Designing a nanobody against a YbaY family lipoprotein

The target was a YbaY family lipoprotein, possibly just one domain of it, and the binder was a 117-residue nanobody.

Target sequence: MRSFLAPLVMIPALMAAACTTSPEPSSDTTEVRVTATYRERIMLPPGHTLTVRIEDVSRADAPSRVLAETRQPLDGRAPPYAVTLSVPNDEIDSRFEYAARAEIRDAAGALRFTTDTRHSVLTRGASNSADIVMVGVR

Starting nanobody: DVQLVESGGGVVQPGGSLRLSCVASGYSISTSSNGWYRQAPGKEREKVAHINTYGRTKYADSAKGRFTISRDESKNTVYLQMNSLRPEDTAAYYCRAFYLYANALYWGQGTLVTVSS

The two are predicted to dock like this:
């Protein structure tokens, strides 16, 4: 008795599409980590939005200039709020001063919390992170 | 719906010129940091040129004096003028935009430049 073993032809479903993930070029952005909180023990209703910005604040006699911004709904989350912003390296000049800011607006767009102190980042020996305690605005 | 569409690639002889275009839609290019990147076969993608929201330009050493990045806000378009092309400039060229107000990075699909005799 000769047993015929059928060859198991495993057709590998080889990863179809080689992920055409080319190697990324060198990083072109610097990440800034921001933690924003407030000290009031309150629950914010739905519709509140956190906005975090990295700004050029080099000119005291001119409006600040945005380098990065993110807006996130709070969705009833309590502080602290952690966000990360990517700043394009091409927007950063080592001679300039940059600061992080955070604010909270309600569903109608009214300002409820804001940043009242400078939180330097990126240049002039500042770190790439900021811990911001926002102040209430009524 | 941010979109970047490159055009202007092709085959050119050494010493020739091409102008690449990157048409942006879904945002104004005045609010983005814009660059051109390239990837030659078997090589890593590299930055070629950038123009920031201040209008400041910077070039890779391999591109200086030959390539010029510019933008036309009325056409929402970023350009790369490439002069004195060499065989080593053969690559896929990609437009990249970092839209500051969305904290978001976008890439075009690329346009092929071949420099050969």
């Amino acid at each position: 008795m000769r047993s015929f073993l059928a060859p198991l032809v495993m057709i590998p479903a080889l990863m179809a599409a080689a992920c055409t993930t080319s190697p990324e070029p060198s990083s072109d952005t610097t990440e800034v980590r921001v933690t924003a909180t407030y000290r009031e023990r309150i629950m914010l209703p739905p519709g509140h939005t956190l906005t975090v910005r990295i700004e050029d604040v080099s000119r005291a006699d001119a409006p600040s200039r945005v380098l990065a911004e993110t807006r996130q709904p709070l969705d009833g989350r309590a502080p602290p709020y952690a966000v990360t912003l990517s700043v394009p390296n091409d927007e950063i000049d080592s001679r300039f001063e940059y600061a992080a800011r955070a604010e909270i607006r309600d569903a109608a767009g009214a300002l409820r919390f804001t940043t009242d102190t400078r939180h330097s980042v990126l240049t002039r020996g500042a770190s790439n992170s900021a811990d911001i305690v926002m102040v209430g605005v009524r | 719906d941010v979109q970047l569409v490159e055009s202007g690639g092709g085959v050119v002889q050494p010493g020739g010129s091409l102008r690449l275009s990157c048409v942006a839609s879904g945002y104004s290019i005045s609010t983005s940091s814009n660059g051109w990147y390239r990837q030659a076969p078997g090589k890593e993608r590299e930055k070629v040129a950038h123009i920031n929201t201040y209008g400041r330009t910077k070039y890779a050493d391999s591109a200086k004096g030959r390539f010029t990045i510019s933008r036309d806000e009325s056409k929402n378009t970023v350009y790369l003028q490439m002069n004195s092309l060499r065989p080593e400039d053969t690559a896929a060229y990609y437009c990249r935009a970092f839209y500051l107000y969305a904290n978001a990075l976008y890439w075009g699909q690329g346009t092929l430049v071949t420099v050969s005799s």

The target's site combined strand residues, including Arg65 to Thr70 and Thr84 to Pro88, with the acidic helix residues Asp28, Asp90 and Glu91. The nanobody initially met it mainly through its CDR2 and CDR3 loops. Numbering is sequential along each chain and follows no antibody scheme.

All structures and outcomes here came from prediction, so real binding may differ. Each trial altered the best design so far, called the template, and was compared with it. Changes always refer to nanobody residues.

1. Y101V and L105M altered CDR3, where Tyr101 lay against the target's Val66 and Glu69 and Leu105 had no lasting contact. Predicted affinity was about unchanged, and the template stayed. Val101 only brushed the target's Glu69, and Met105 its Thr29. The aromatic ring seemed dispensable here, unless the methionine compensated.

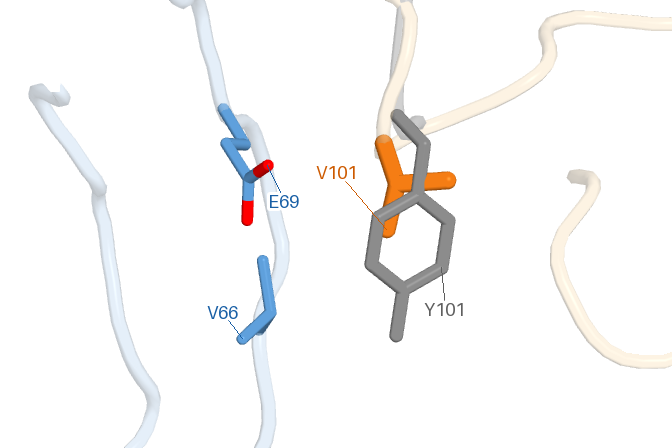
Y101V beside the target's Val66 and Glu69, with the old side chain gray, the new one orange and target residues blue. Each close-up shows one of several predicted models, with close polar atoms joined by dashes; the text counts only contacts that most of the models share.

2. S33R, Y54Q and Y101V spanned all three CDRs. Ser33 touched the target's Pro88 and hydrogen-bonded to Glu91; Tyr54 bonded to its Asp56 and rested on Arg65 and Phe96; Tyr101 met its Val66 and Glu69. The design ranked far worse and was dropped. It could not be placed reliably. Since Y101V had been tolerated, crowding by Arg33 or loss of the ring at 54 seemed likelier causes.

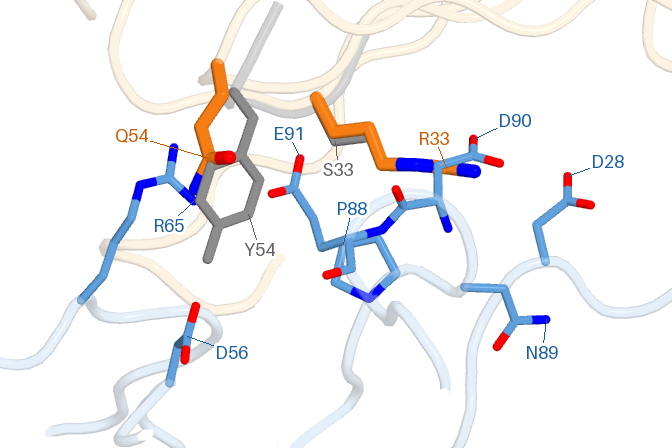
S33R and Y54Q laid onto the template's pose, near the target's Asp56, Arg65, Pro88 and Glu91.

3. S33H and F98N replaced the same serine and CDR3's Phe98, which nestled against the target's Thr29, Ser86 and Pro88. Predicted affinity fell sharply, leaving the template in place. No trustworthy complex emerged. Histidine may have been too bulky, or asparagine too small and polar to cover the proline.

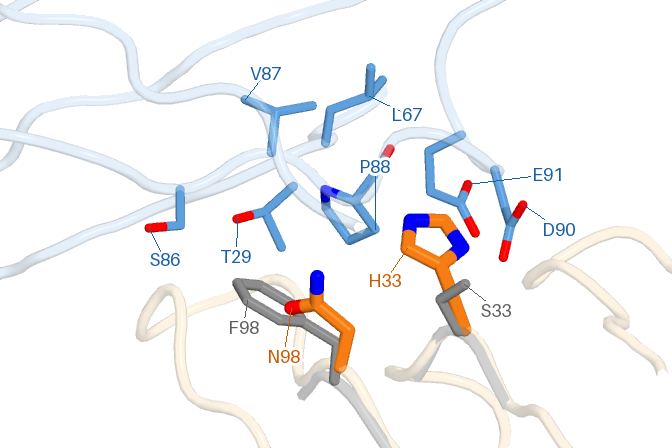
S33H and F98N laid onto the template's pose, near the target's Thr29, Ser86, Pro88 and Glu91.

4. S32A in CDR1 and L105E in CDR3 replaced residues without stable target contacts. The pair ranked better and became the template. Ala32 stayed clear, Glu105 grazed the target's Ser22 and Pro23, and the nanobody's Arg96 lost its salt bridge to the target's Asp28. These contacts did not explain the gain.

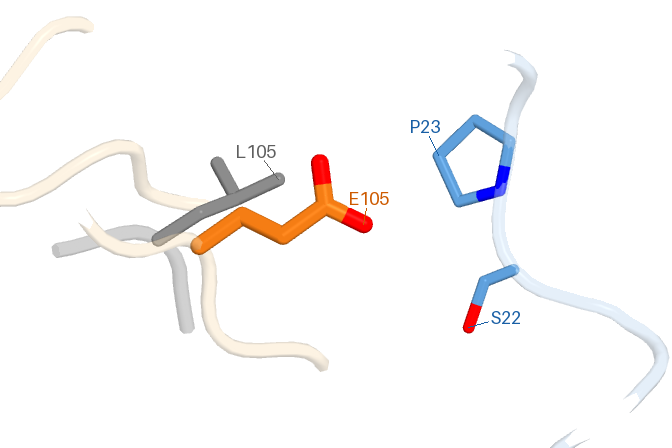
L105E beside the target's Ser22 and Pro23.

5. Y54K removed the CDR2 tyrosine that bonded to the target's Asp56 and leaned on Arg65 and Phe96. This was expected to reduce affinity and was not kept. Lys54 retained only the Arg65 contact, bringing positive charges together. Repulsion, along with the lost hydrogen bond and aromatic packing, probably accounted for the decline.

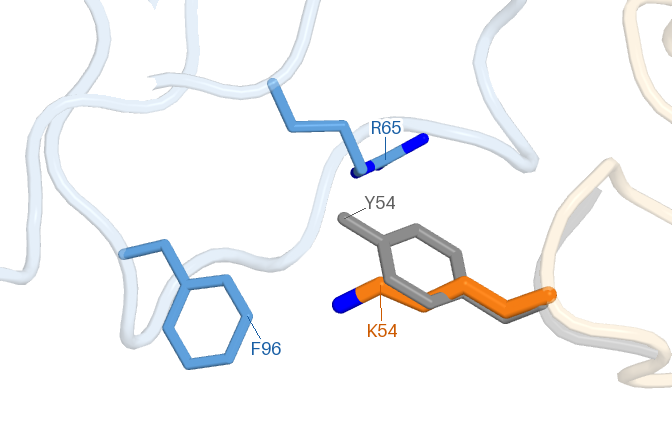
Y54K near the target's Arg65 and Phe96, with the old binder laid onto the new pose.

6. T53S removed a methyl group in CDR2. Thr53 bonded through its backbone to the target's Arg65 and Glu91, and its side chain both bonded to and pressed against Glu91. Predicted affinity rose, giving a new template. Ser53 gave up the packing but kept the hydrogen bonds, and its hydroxyl also reached Arg65, while the nanobody's Tyr101 eased off the target's Glu69. A smaller side chain may have fitted more easily between the charged partners.

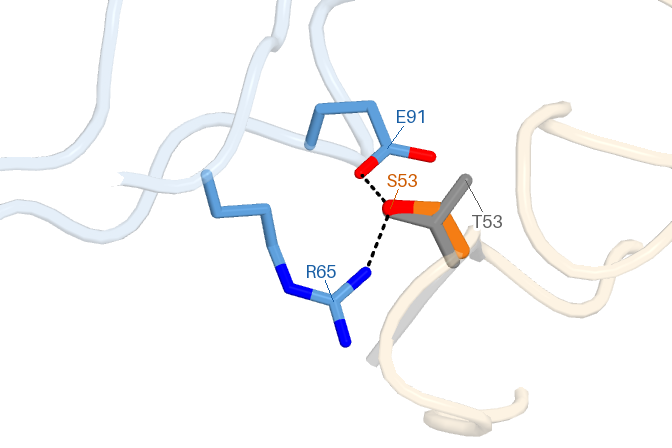
T53S beside the target's Arg65 and Glu91.

7. F98L and L100D both lay in CDR3. Phe98 covered the target's Thr29, Ser86 and Pro88, while Leu100 met its Leu67, Pro88 and Glu91 and paired backbone to backbone with Glu69. The variant ranked far worse and was discarded. Its placement was uncertain. Aspartate plausibly suited neither the nonpolar patch nor the nearby glutamates, though losing the ring at 98 could also have mattered.

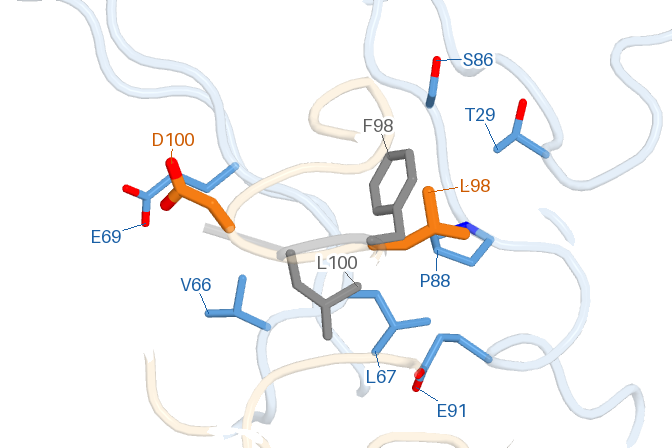
F98L and L100D laid onto the template's pose, near the target's Leu67, Glu69, Pro88 and Glu91.

8. A32G removed a CDR1 methyl group from a residue that only skimmed the target's Glu91. Predicted affinity fell steeply, so alanine stayed. Gly32 made no lasting contact, and neighboring Ser33 lost its hold on the target's Pro88, Asp90 and Glu91, although Tyr101 regained the target's Glu69. Glycine's flexibility may have unsettled the loop that positioned Ser33.

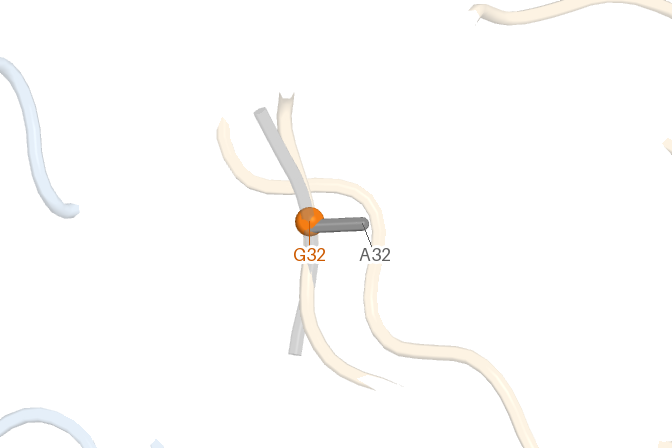
A32G, with no target residue close enough to be drawn.

9. N52S, F98D and N103L came together. CDR2's Asn52 bonded to the backbone of the target's Asp90 and touched Glu91; Phe98 covered its Pro88 patch; CDR3's Asn103 bonded to its Ser86 backbone and touched Leu85. The set was expected to reduce affinity greatly and was dropped. No reliable pose remained. Shortening or removing the amides, or putting charge against proline, could each have been responsible.

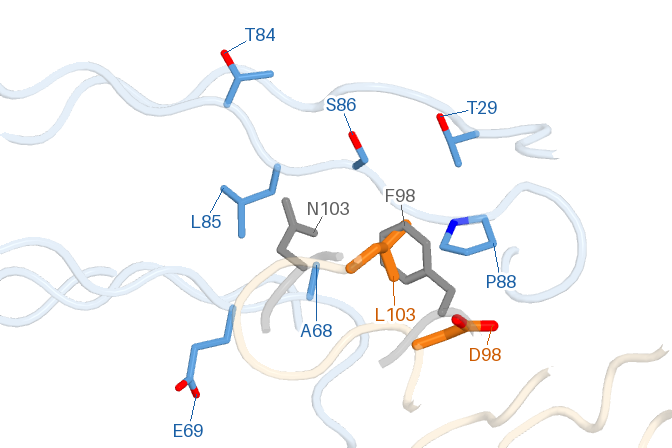
N103L and F98D near the target's Thr29, Leu85, Ser86 and Pro88.

10. S28T, Y99L and Y101A replaced two residues without lasting contacts, in CDR1 and CDR3, and the tyrosine resting on the target's Val66. The design ranked worse and was set aside. Thr28 and Leu99 stayed clear, Ala101 only brushed the target's Val66 and Glu69, and the nanobody's Asn103 lost its packing against the target's Leu85 and Ser86. CDR3 may have sat less snugly.

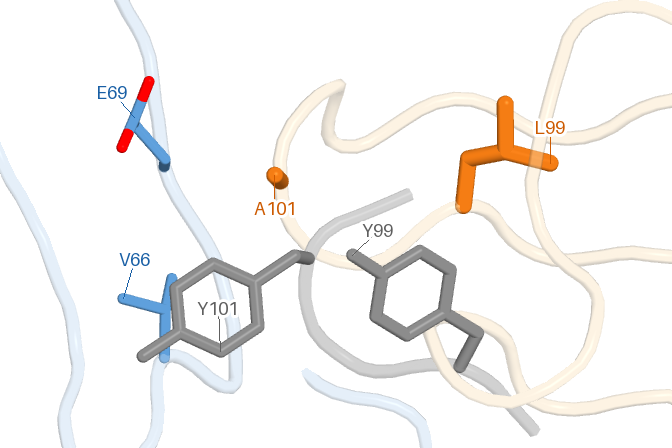
Y101A and Y99L, with the target's Val66 and Glu69.

11. I29V, Y101P and E105L altered CDR1 and CDR3, and of the old residues only Tyr101 held the target, at Val66. Predicted affinity fell heavily, and the template stood. Pro101 merely grazed the target's Glu69. The nanobody's Leu100 lost its backbone bond to that residue, Tyr37 its bond to the target's Asp28, and Asn103 its contact with the target's Leu85. Proline, which constrains the backbone, may have distorted CDR3.

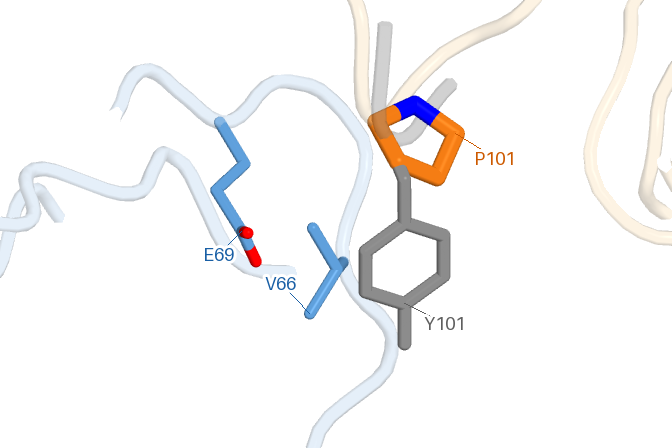
Y101P beside the target's Val66 and Glu69.

12. I29V and H50N replaced a noncontacting CDR1 isoleucine and a CDR2 histidine lying against the target's Asp90. They were expected to enhance affinity, and both entered the template. Val29 stayed clear, while Asn50 hydrogen-bonded to Asp90. A compact amide donor suits a carboxylate and offered a plausible explanation, though the changes were not separated.

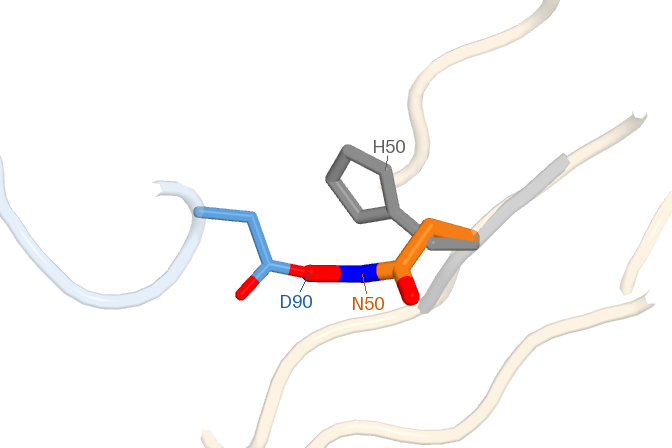
H50N beside the target's Asp90, with the old binder laid onto the new pose.

13. Y54W, A102N and Y106K came next. Tyr54 bonded to the target's Asp56 and touched Arg65, Leu67 and Phe96, while CDR3's Ala102 and Tyr106 skimmed its Glu69 and Thr21, respectively. The variant ranked far worse and was not kept. Trp54 retained only Arg65, and Ser53 lost its backbone bond to that target residue. Asn102 made only light contact, and Lys106 none that lasted. Gains elsewhere, including a salt bridge from the nanobody's Arg96 to the target's Asp28, apparently could not compensate.

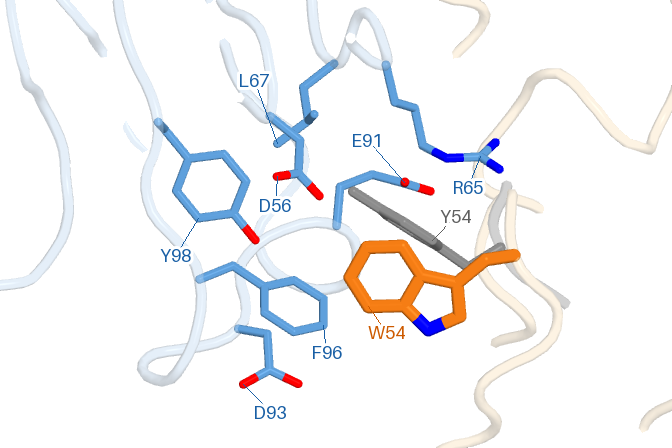
Y54W among the target's Asp56, Arg65, Leu67 and Phe96.

14. Y54W and Y101S replaced the tyrosines at the target's Asp56 and at its Val66 and Glu69, respectively. Predicted affinity fell markedly, so both tyrosines stayed. The nanobody moved on the target, with Trp54 again holding only Arg65 and Ser101 scarcely reaching Glu69. The recurring loss suggested that a larger ring without a hydroxyl could not stand in for Tyr54.

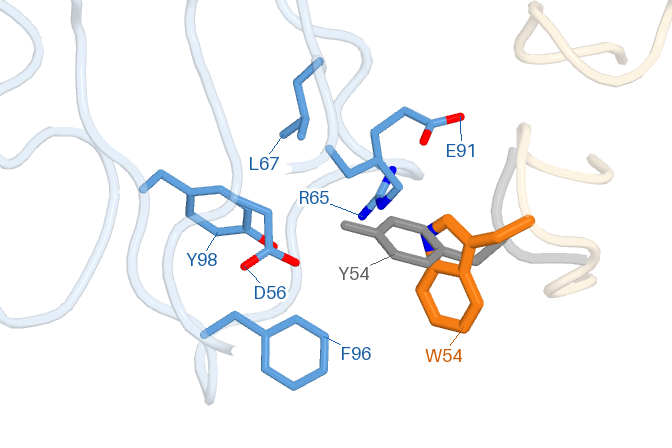
Y54W near the target's Asp56, Arg65 and Phe96.

15. N50H, S53T and Y101R replaced residues contacting the target's Asp90, its Arg65 and Glu91, and its Val66 and Glu69, respectively. The result ranked far worse and was discarded. The binder settled differently. His50 touched Asp90 without a hydrogen bond, and Thr53 again pressed on Glu91. Arg101 formed a salt bridge with Glu69 but approached the target's Arg53. Repulsion may have compounded the reversal of earlier changes.

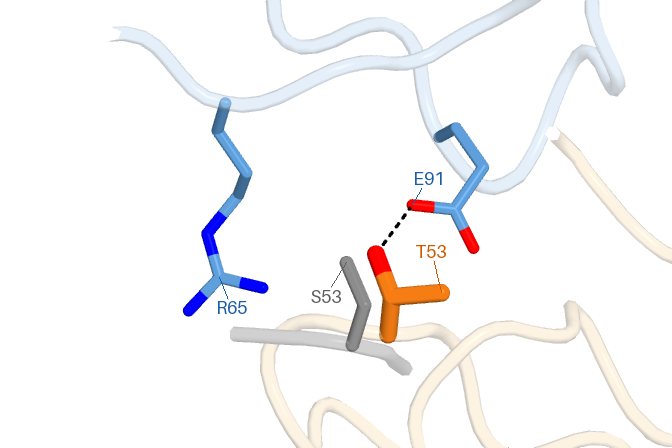
S53T beside the target's Arg65 and Glu91.

16. S30G, L100F and E105V came together. CDR1's Ser30 grazed the target's Arg65 and Glu105 its Thr21, while Leu100 lay against its Leu67, Pro88 and Glu91. Predicted affinity rose, and all three joined the template. Phe100 kept those partners and the backbone bond to the target's Glu69. Gly30 and Val105 stood clear, and Asn103 stopped packing against the target's Ser86. The ring may have filled the patch better, although its contribution was not isolated.

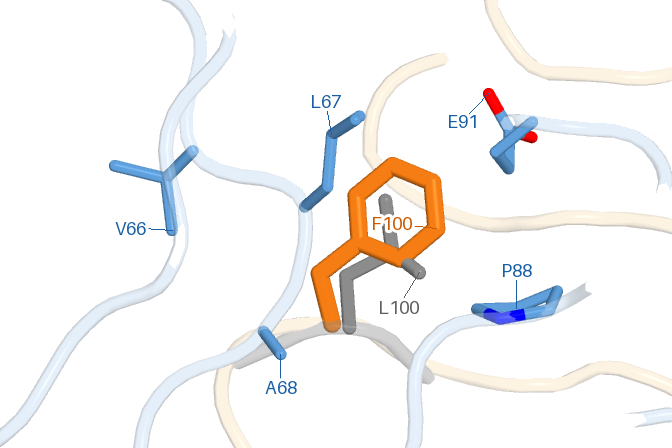
L100F among the target's Val66, Leu67, Pro88 and Glu91.

17. A32Y enlarged the CDR1 residue that skimmed the target's Glu91. It was expected to reduce affinity substantially, and alanine stayed. Tyr32 still only brushed Glu91. The nanobody's Ser33 lost its bond to the target's Asp90 and Phe98 its contact with the target's Thr29, although Phe100 gained the target's Val66. Bulk, like glycine, seemed to disturb the neighbors.

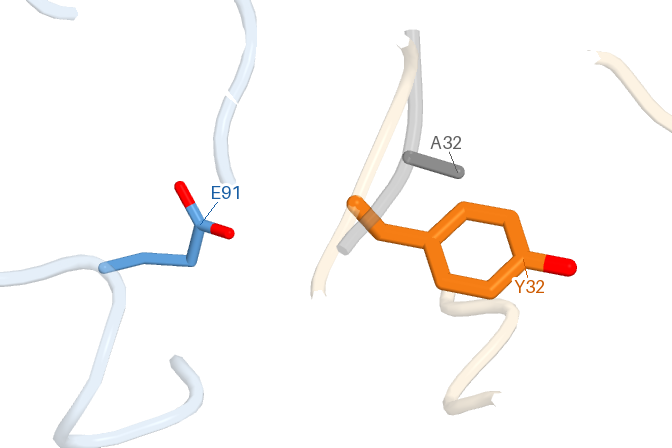
A32Y beside the target's Glu91.

18. A32Y, Y54N and F98Y replaced that alanine, the tyrosine bonded to the target's Asp56, and the phenylalanine over its Thr29, Ser86 and Pro88. The combination ranked far worse and was dropped. In an altered pose, Asn54 bonded to the target's Arg65 instead of Asp56, and Tyr98 bonded to the target's Leu67 backbone but left Thr29 and Ser86. Framework Lys47 switched its salt bridge from the target's Asp28 to Asp90. A32Y had been very costly alone, so the other changes could not be judged.

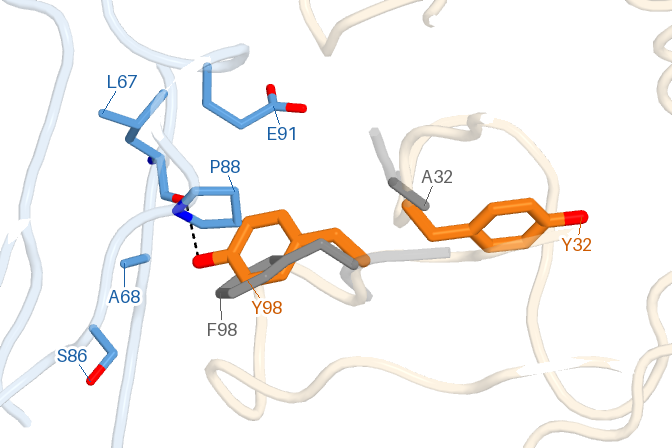
F98Y and A32Y near the target's Leu67, Pro88 and Glu91, with the old binder laid onto the new pose.

The best design came from trial 16. It carried I29V, S30G, S32A, H50N, T53S, L100F and L105V, ranked far better than the start, and had a confidently predicted interface.

Final nanobody: DVQLVESGGGVVQPGGSLRLSCVASGYSVGTASNGWYRQAPGKEREKVANINSYGRTKYADSAKGRFTISRDESKNTVYLQMNSLRPEDTAAYYCRAFYFYANAVYWGQGTLVTVSS

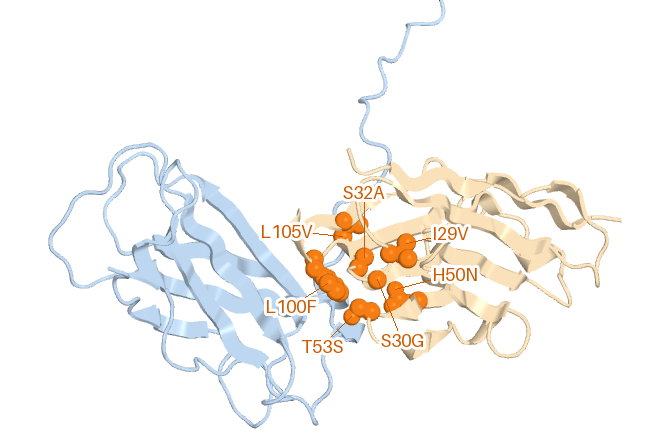
The whole final complex, with the target pale blue, the binder pale orange and side chains that differ from the start as orange spheres.

Against this target, the predictions favored compact polar side chains facing Asp90 and Glu91: the nanobody's Ser33, Asn50, Asn52 and Ser53, the last also bonding to the target's Arg65. They favored tyrosine at binder position 54, joining the target's Asp56, Arg65 and Phe96, and phenylalanines at 98 and 100 around its Pro88. The nanobody's Tyr101 and Asn103 met the target's strands, and Lys47 paired with its Asp28. Alanine at 32 seemed to support the interface indirectly. Single changes established the modelled preferences only at 32, 53 and 54, and the rest were inferred from combinations and contacts.

The predictions argued against glycine or tyrosine at 32 and lysine at 54. More tentatively, they disfavored bulk at 33, tryptophan at 54, small polar or acidic residues at 98 and 100, and proline or arginine at 101.